# Antibody Fv substitutions against a RinA family activator

The target is a RinA family phage transcriptional activator from Eubacteriales.

Target sequence: MSKPRYDWWSYVKGMIRRYPELRRRYGALREGRLTADYSGMPRGGGDGRAVEGLAIRELPSTSQREYEAVRRAVETTEHYRNGQERLKVIELVLWKKTHNLQGAALQIPCHVDTAKVWHGDFIRLVASYYGLMDE

Starting Fv, with the heavy chain (HC) and light chain (LC) each numbered sequentially: VH: EVQLVQSGAEVKKPGESLKISCKGSGYTFTDYNIGWVRQMPGKGLEWMGDIEPADSKTYYSEKFKVQVTISADKSISTAYLQWSSLKASDTAMYYCARWSQTSSDPIDYWGQGTLVTVSS VL: DIVMTQTPLSLSVTPGQPASISCRSSQSLQKPGLPIRLHWYLQKPGQSPQLLIYEADTRAEGVPDRFSGSGSGTDFTLKISRVEAEDVGVYYCMQSFDLPSTFGQGTKVEIK

The two are predicted to dock like this:
């Protein structure tokens, strides 16, 4: 049935918008290869080498937790049918911010209602991995 | 009303080519992936592949990737499954299927099936 | 590939009695906060498959409420509270969690 409005919606969108910067700071070589081809992230964002892997494990900061939540959402989404297209919506609307949902839908292409679903799915998936949603 | 109408039954010999069709109506054809599911006589269902009609991006099961070609003509809302050289083991019922592009991607509509018989 | 295993493969039911079909996946079909990517189909004799239950527990439009789905993770169940003659056919579970999409082997339901 219908779901209630989520208080964290704007916060999670902000976390997603920061992901290209977070990836530059926390990306491991392995993670960089998995996400570089379809992220559409700003140039200079991909760090292909592991950066302080041991330091990352000890006491993850809020920013490290945010990075990990978005990274996991990207990894999950790319395994869905239409995974690259789903991530393209996120790229155009949240990472590059060059399109609204109607414009992104035209670019994929897909119906705007489909783009809205994919956008919402990704936001909820990030929220889930960050611990803002119960299973 | 959403409908997927497939071309009629085929009787073929090994080595012949074949192209079967599925026409979608009652919805915007380019908004949904459309694909093919095989059912061998007395057996279960196997996903073969599907296509995004808007940009012709195609997904194949590895089992079928080199054996068939999936295509679509969006100007007539029609998807196709084709073989360049049929084998007796291709004898089966072939269903076209529409994939929901919602959060969970079920198959939400099925064609009536096209029986393909390949006999030597 | 995600392997889907159905039990039983065949079921003979007296009309009006319940039936239960199990579907097990080789890996989880669920991520927290998202719909479960497990669906049930019925293929009546001589017909195409039709969507019965999607997202593990949601009935498709027009499906009678004697059909219910449940489960999570890797274990899923379809129940028919009172089997009727028109319920005869083969029931399949399918996962849409990962490509390739895969089906269970099917469970044939018959009236005895």
């Amino acid at each position: 049935m219908s779901k209630p409005r989520y208080d964290w919606w704007s916060y999670v969108k902000g976390m997603i918008r920061r992901y290209p910067e977070l990836r530059r700071r926390y990306g491991a070589l392995r993670e960089g290869r998995l996400t570089a081809d379809y992220s559409g992230m700003p140039r200079g964002g991909g760090d292909g080498r592991a950066v302080e892997g041991l330091a990352i494990r000890e006491l993850p900061s809020t920013s490290q937790r945010e990075y990990e939540a978005v990274r996991r959402a990207v990894e999950t989404t790319e395994h869905y049918r239409n995974g690259q297209e789903r991530l393209k919506v996120i790229e155009l609307v949240l990472w590059k911010k060059t399109h609204n949902l109607q414009g992104a839908a035209l670019q994929i292409p897909c119906h705007v209602d489909t783009a809205k679903v994919w956008h919402g799915d990704f936001i909820r998936l990030v929220a889930s991995y960050y611990g803002l949603m119960d299973e | 009303e959403v409908q997927l109408v497939q071309s009629g039954a085929e009787v073929k010999k090994p080595g012949e080519s074949l192209k079967i069709s599925c026409k979608g109506s009652g919805y915007t054809f380019t908004d949904y992936n459309i694909g093919w599911v095989r059912q061998m006589p007395g057996k279960g269902l196997e996903w073969m592949g599907d296509i995004e009609p808007a940009d012709s991006k195609t997904y194949y099961s590895e089992k079928f990737k080199v054996q068939v070609t999936i295509s679509a003509d969006k100007s007539i809302s029609t998807a196709y499954l084709q073989w360049s050289s049929l084998k007796a083991s291709d004898t089966a019922m072939y269903y076209c299927a529409r994939w929901s592009q919602t959060s969970s991607d079920p198959i939400d509509y099925w064609g009536q099936g096209t029986l393909v018989t390949v006999s030597s | 590939d995600i392997v889907m295993t159905q039990t039983p493969l065949s079921l003979s039911v007296t009309p009006g009695q319940p039936a239960s079909i199990s579907c097990r996946s080789s890996q989880s079909l669920q991520k927290p906060g998202l719909p479960i990517r497990l669906h049930w189909y019925l293929q009546k004799p001589g017909q195409s498959p039709q969507l019965l239950i999607y997202e593990a527990d949601t009935r498709a439009e027009g499906v009678p409420d004697r059909f219910s789905g449940s489960g999570s993770g890797t274990d899923f169940t379809l129940k028919i509270s009172r089997v009727e003659a028109e319920d005869v056919g083969v029931y399949y579970c399918m996962q849409s969690f990962d490509l390739p999409s895969t089906f269970g082997q099917g469970t044939k339901v018959e009236i005895k």

Every structure and binding outcome here is computed, and none is measured.

## HC Q101→P + LC D98→T

The binder bearing HC Q101→P + LC D98→T is predicted to engage the target more tightly than the starting design does. In CDR-H3, HC Q101 only grazes target N82, T114, V117 and W118, whereas proline rests against T114. In CDR-L3, LC 98 brushes target H79 both before and after.

Proline may stiffen the loop while adding a compact nonpolar contact, but the gain cannot be assigned to either substitution alone. Both are carried forward.

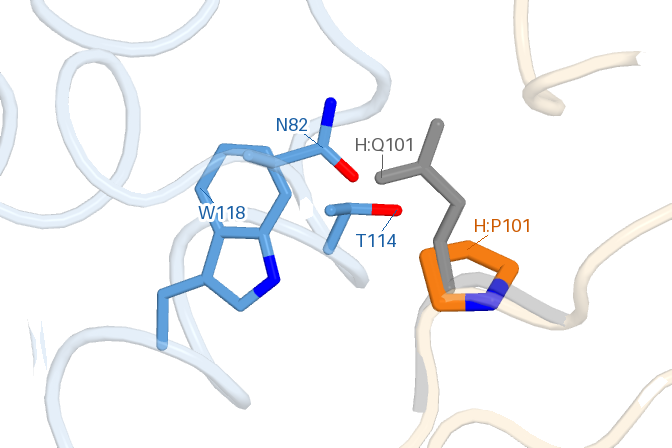
HC Q101→P, with the old side chain in gray, the new one in orange, and target N82, T114 and W118 in blue. Here and below, any dashes link polar atoms that lie close in one sampled model; the text counts only contacts that most of the models share.

## HC P101→N

The modelled complex between the target and the HC P101→N variant is far weaker than that of the best design so far. Proline lies against target T114, but the variant cannot be placed reliably, so its contacts are unknown. A flexible, polar asparagine may fail to hold the loop shape that proline supports. HC P101 stays.

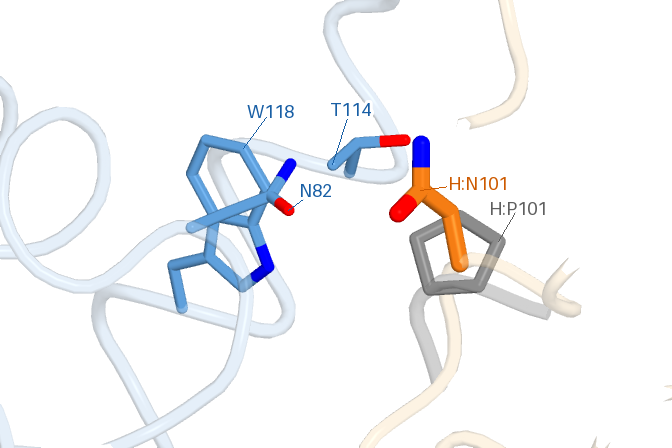
HC P101→N with target N82, T114 and W118.

## HC E52→N

The predicted affinity conferred by HC E52→N far exceeds that of the best design so far. In CDR-H2, glutamate hydrogen-bonds to target N82 but puts its negative charge close to target E85. Neutral asparagine hydrogen-bonds to E85 instead.

HC D55, Y59 and D105 gain contacts with target E85, N82 and R81, respectively, while the salt bridges from HC K57 to target E85 and from HC D105 to target R86 disappear. Turning a repulsion into a hydrogen bond probably outweighs those losses. The substitution is carried forward.

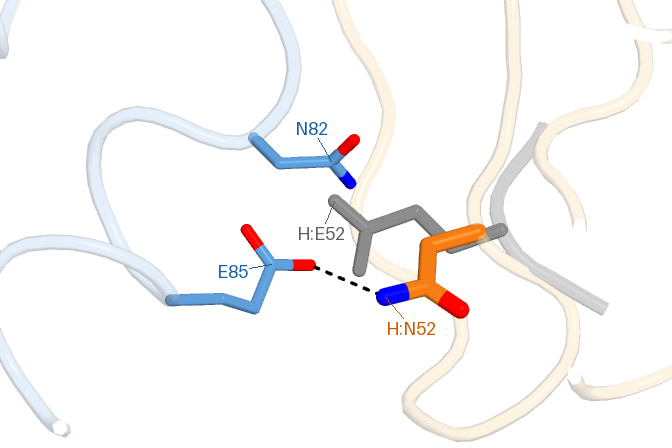
HC E52→N with target N82 and E85.

## LC K31→I

For LC K31→I, computed binding to the target is higher than for the best design so far. In CDR-L1, lysine lies against target L125 and Y129 and hydrogen-bonds to the latter. Isoleucine keeps only the L125 contact, and the backbone of neighboring LC P32 gains a hydrogen bond to target S128.

A branched hydrocarbon plausibly suits the leucine on this target helix better than a charged side chain does. The substitution is carried forward.

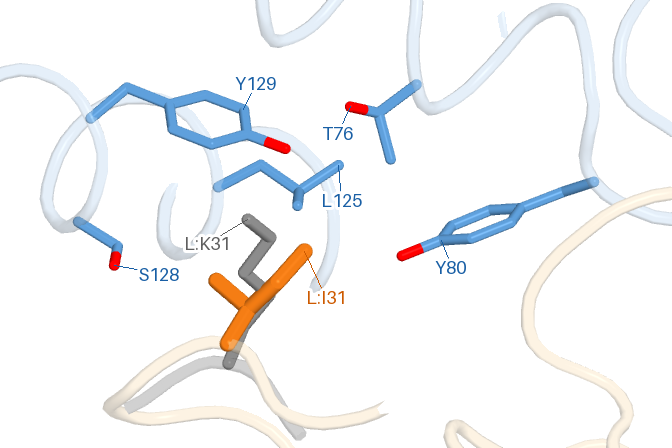
LC K31→I with target L125, S128 and Y129 among the residues drawn.

## LC L99→Y

The binder bearing LC L99→Y is expected to engage the target less tightly than the best design so far does. This CDR-L3 leucine nestles against target Y80 and R81 and shares a backbone-to-backbone hydrogen bond with target H79. Tyrosine retains only the R81 contact.

HC N33 and D50 also lose their packing against target R81, and HC N33 loses its hydrogen bond to target N82. The larger ring may disturb the fit around R81, at a cost that new contacts with target P109 and D121 do not repay. LC L99 stays.

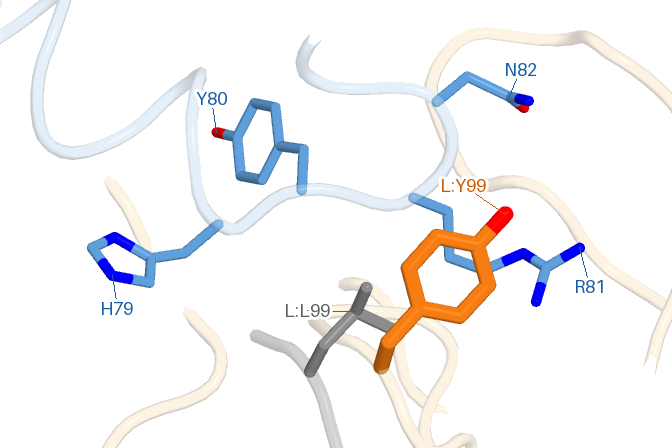
LC L99→Y with target H79, Y80, R81 and N82.

## HC W99→Y + HC P101→D

The complex between the target and the HC W99→Y + HC P101→D variant is predicted to be far weaker than that of the best design so far. Before these CDR-H3 substitutions, tryptophan lies against target R81 and proline lightly touches target T114 and V117. Afterward, no dependable binding arrangement emerges.

Tyrosine offers the arginine a smaller aromatic face, and aspartate adds charge while removing proline's constraint. Either or both could be responsible, and neither is kept.

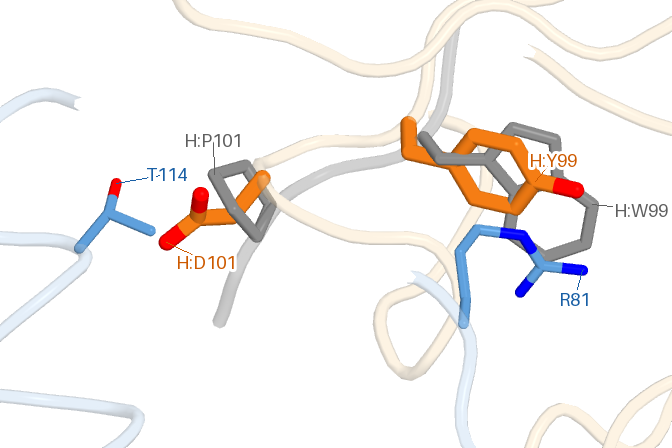
HC W99→Y + HC P101→D, laid onto the earlier design's pose, with target R81 and T114.

## HC D31→P + LC L99→N

The computed affinity conferred by HC D31→P + LC L99→N trails that of the best design so far. In CDR-H1, proline gives up the contact that aspartate makes with target H111. LC N99 hydrogen-bonds to target R81 but lacks leucine's packing against target Y80 and R81 and its backbone bond to target H79.

HC K57 and Y59 also lose contacts, although HC D105 regains its salt bridge to target R86. The two substitutions cannot be separated, but the result agrees with LC L99→Y in suggesting that leucine fits this spot well. Neither is kept.

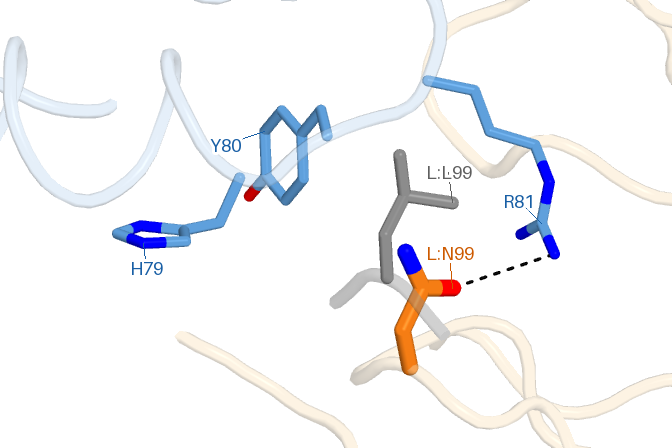
LC L99→N with target H79, Y80 and R81.

## LC G33→A

For LC G33→A, predicted binding is about level with the best design so far. Glycine in CDR-L1 only skims target R124 and M133. Alanine sits against both, and LC R37 gains a salt bridge to target D121.

The backbone hydrogen bond to target S128 simply moves from LC P32 to LC A33. The contacts do not explain why the added interactions bring no clear gain. LC G33 stays.

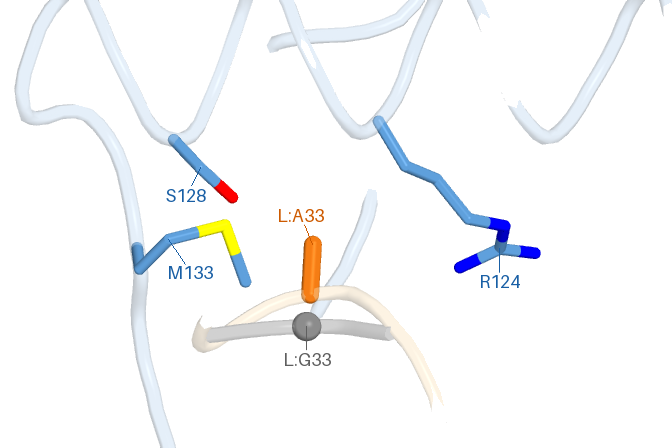
LC G33→A with target R124, S128 and M133.

## HC Y59→H

The binder bearing HC Y59→H is modelled to engage the target about as tightly as the best design so far does. In CDR-H2, tyrosine leans on target N82 and hydrogen-bonds to target E85. Histidine leans on target R81 and hydrogen-bonds to the backbone of target N82. The two polar rings seem to find interactions of similar worth. HC Y59 stays.

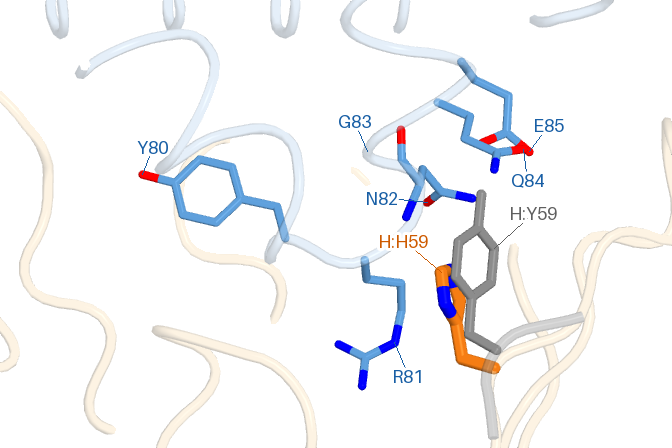
HC Y59→H with the target stretch from Y80 to E85.

## HC S103→E

The complex between the target and the HC S103→E variant is expected to be about as tight as that of the best design so far. Serine in CDR-H3 hydrogen-bonds to target D121, while glutamate finds no lasting partner, perhaps because the two acids repel.

HC T102 gains a contact with target V117, and HC D105 switches its salt bridge from target R81 to R86. This rearrangement may offset the lost hydrogen bond. HC S103 stays.

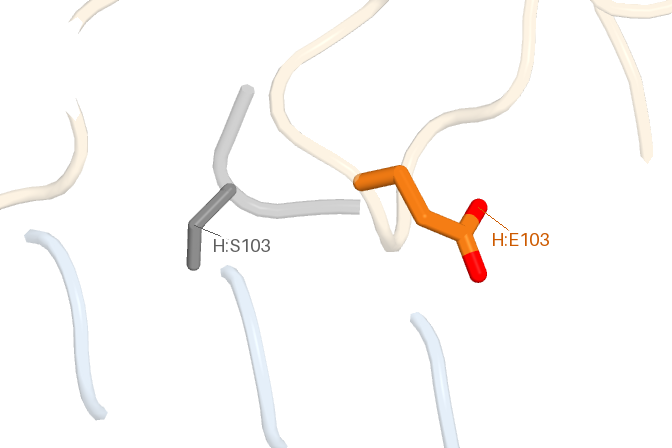
HC S103→E, with the old binder laid onto the new pose and no target residue near enough to draw.

## LC P32→S

The predicted affinity conferred by LC P32→S roughly equals that of the best design so far. At this CDR-L1 position, both residues contact target M133 and hydrogen-bond through their backbone to target S128. A backbone bond needs no particular side chain, which may explain the tolerance. LC P32 stays.

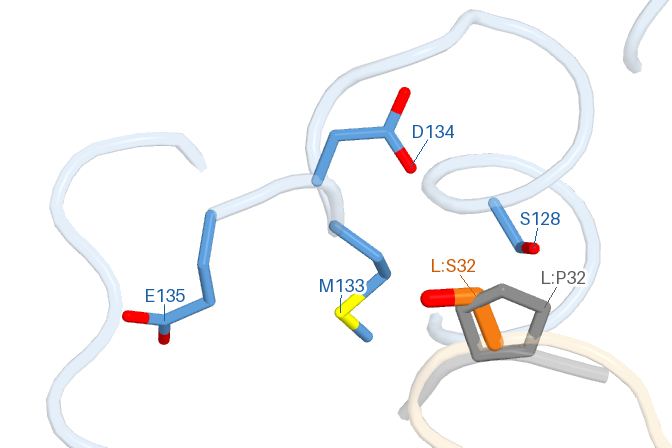
LC P32→S with target S128, M133, D134 and E135.

## HC A54→G

For HC A54→G, modelled binding holds about steady relative to the best design so far. The alanine methyl group in CDR-H2 rests on target P109, which glycine hardly reaches. This small contact appears to contribute little. HC A54 stays.

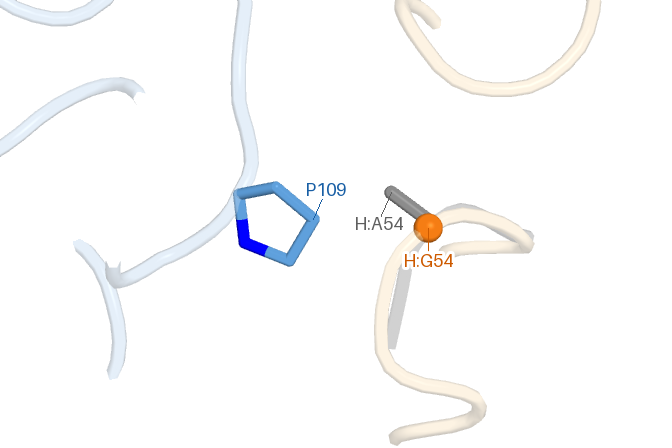
HC A54→G with target P109.

## HC D50→R + HC D105→Y

The binder bearing HC D50→R + HC D105→Y is predicted to engage the target far less tightly than the best design so far does. Both aspartates, one in CDR-H2 and one in CDR-H3, press against target R81 and form salt bridges with it. The variant's placement is too uncertain to reveal new contacts.

Removing both acids and putting a positive charge beside the target arginine is a likely cause, though each substitution's share is unknown. Neither is kept.

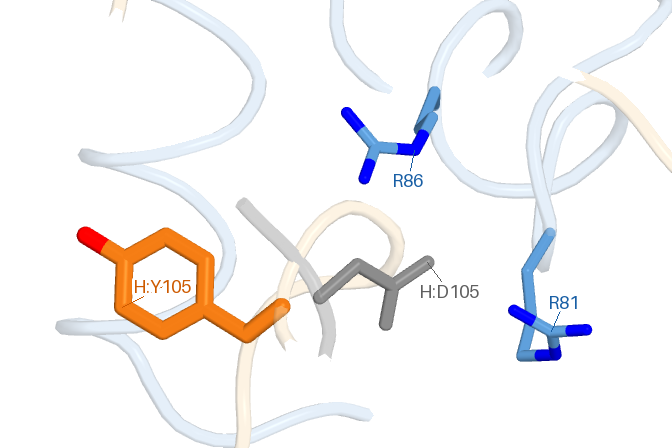
HC D105→Y, laid onto the earlier design's pose, with target R81 and R86.

## HC D55→H

The computed complex between the target and the HC D55→H variant is about as tight as that of the best design so far. In CDR-H2, aspartate sits against the like-charged target E85. Histidine keeps that contact, adds a hydrogen bond to it and reaches target P109, while HC D105 gains a salt bridge to target R86.

However, HC N52 loses its hydrogen bond to target E85, and HC K57 and Y59 lose their packing against target Q84 and N82. The gains and losses seem to cancel, so relieving a repulsion does not always help. HC D55 stays.

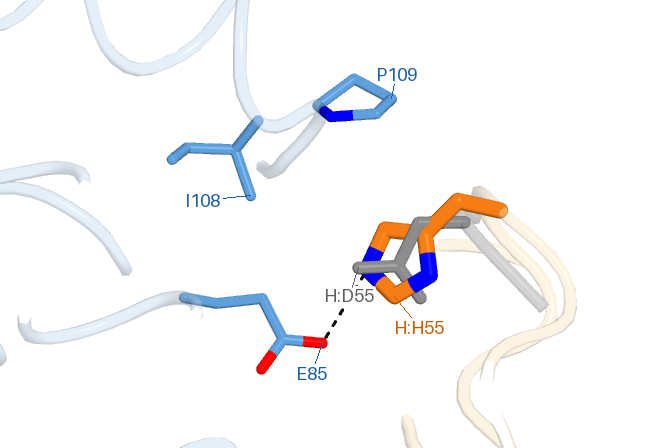
HC D55→H with target E85, I108 and P109.

## The final design and what the target favors

The best design overall carries HC E52→N + HC Q101→P + LC K31→I + LC D98→T. It is predicted to bind far more tightly than the starting design, and its interface is modelled with confidence.

Final sequence: VH: EVQLVQSGAEVKKPGESLKISCKGSGYTFTDYNIGWVRQMPGKGLEWMGDINPADSKTYYSEKFKVQVTISADKSISTAYLQWSSLKASDTAMYYCARWSPTSSDPIDYWGQGTLVTVSS VL: DIVMTQTPLSLSVTPGQPASISCRSSQSLQIPGLPIRLHWYLQKPGQSPQLLIYEADTRAEGVPDRFSGSGSGTDFTLKISRVEAEDVGVYYCMQSFTLPSTFGQGTKVEIK

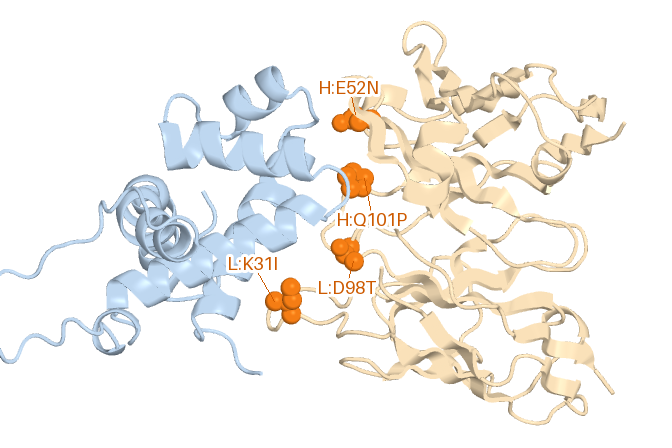
The whole final complex, with the target in pale blue, the binder in pale orange and the side chains that differ from the start as orange spheres.

The predictions favor a binder that surrounds target R81 with acids at HC 50 and 105, tryptophan at HC 99 and leucine at LC 99, supported by HC N33 and LC S101. Near target E85 they favor a neutral hydrogen-bond donor, asparagine, at HC 52. They also favor hydrophobic isoleucine at LC 31 against target L125, and proline at HC 101 near target T114. HC 54, 55, 59 and 103 and LC 32 and 33 each tolerate the one alternative tried.

The predictions argue against an acid at HC 52, a bulky ring at LC 99 and asparagine at HC 101. With less certainty, because the substitutions come in pairs, they also disfavor asparagine at LC 99, proline at HC 31, aspartate at HC 101, a smaller ring at HC 99 and loss of the two acids that hold target R81.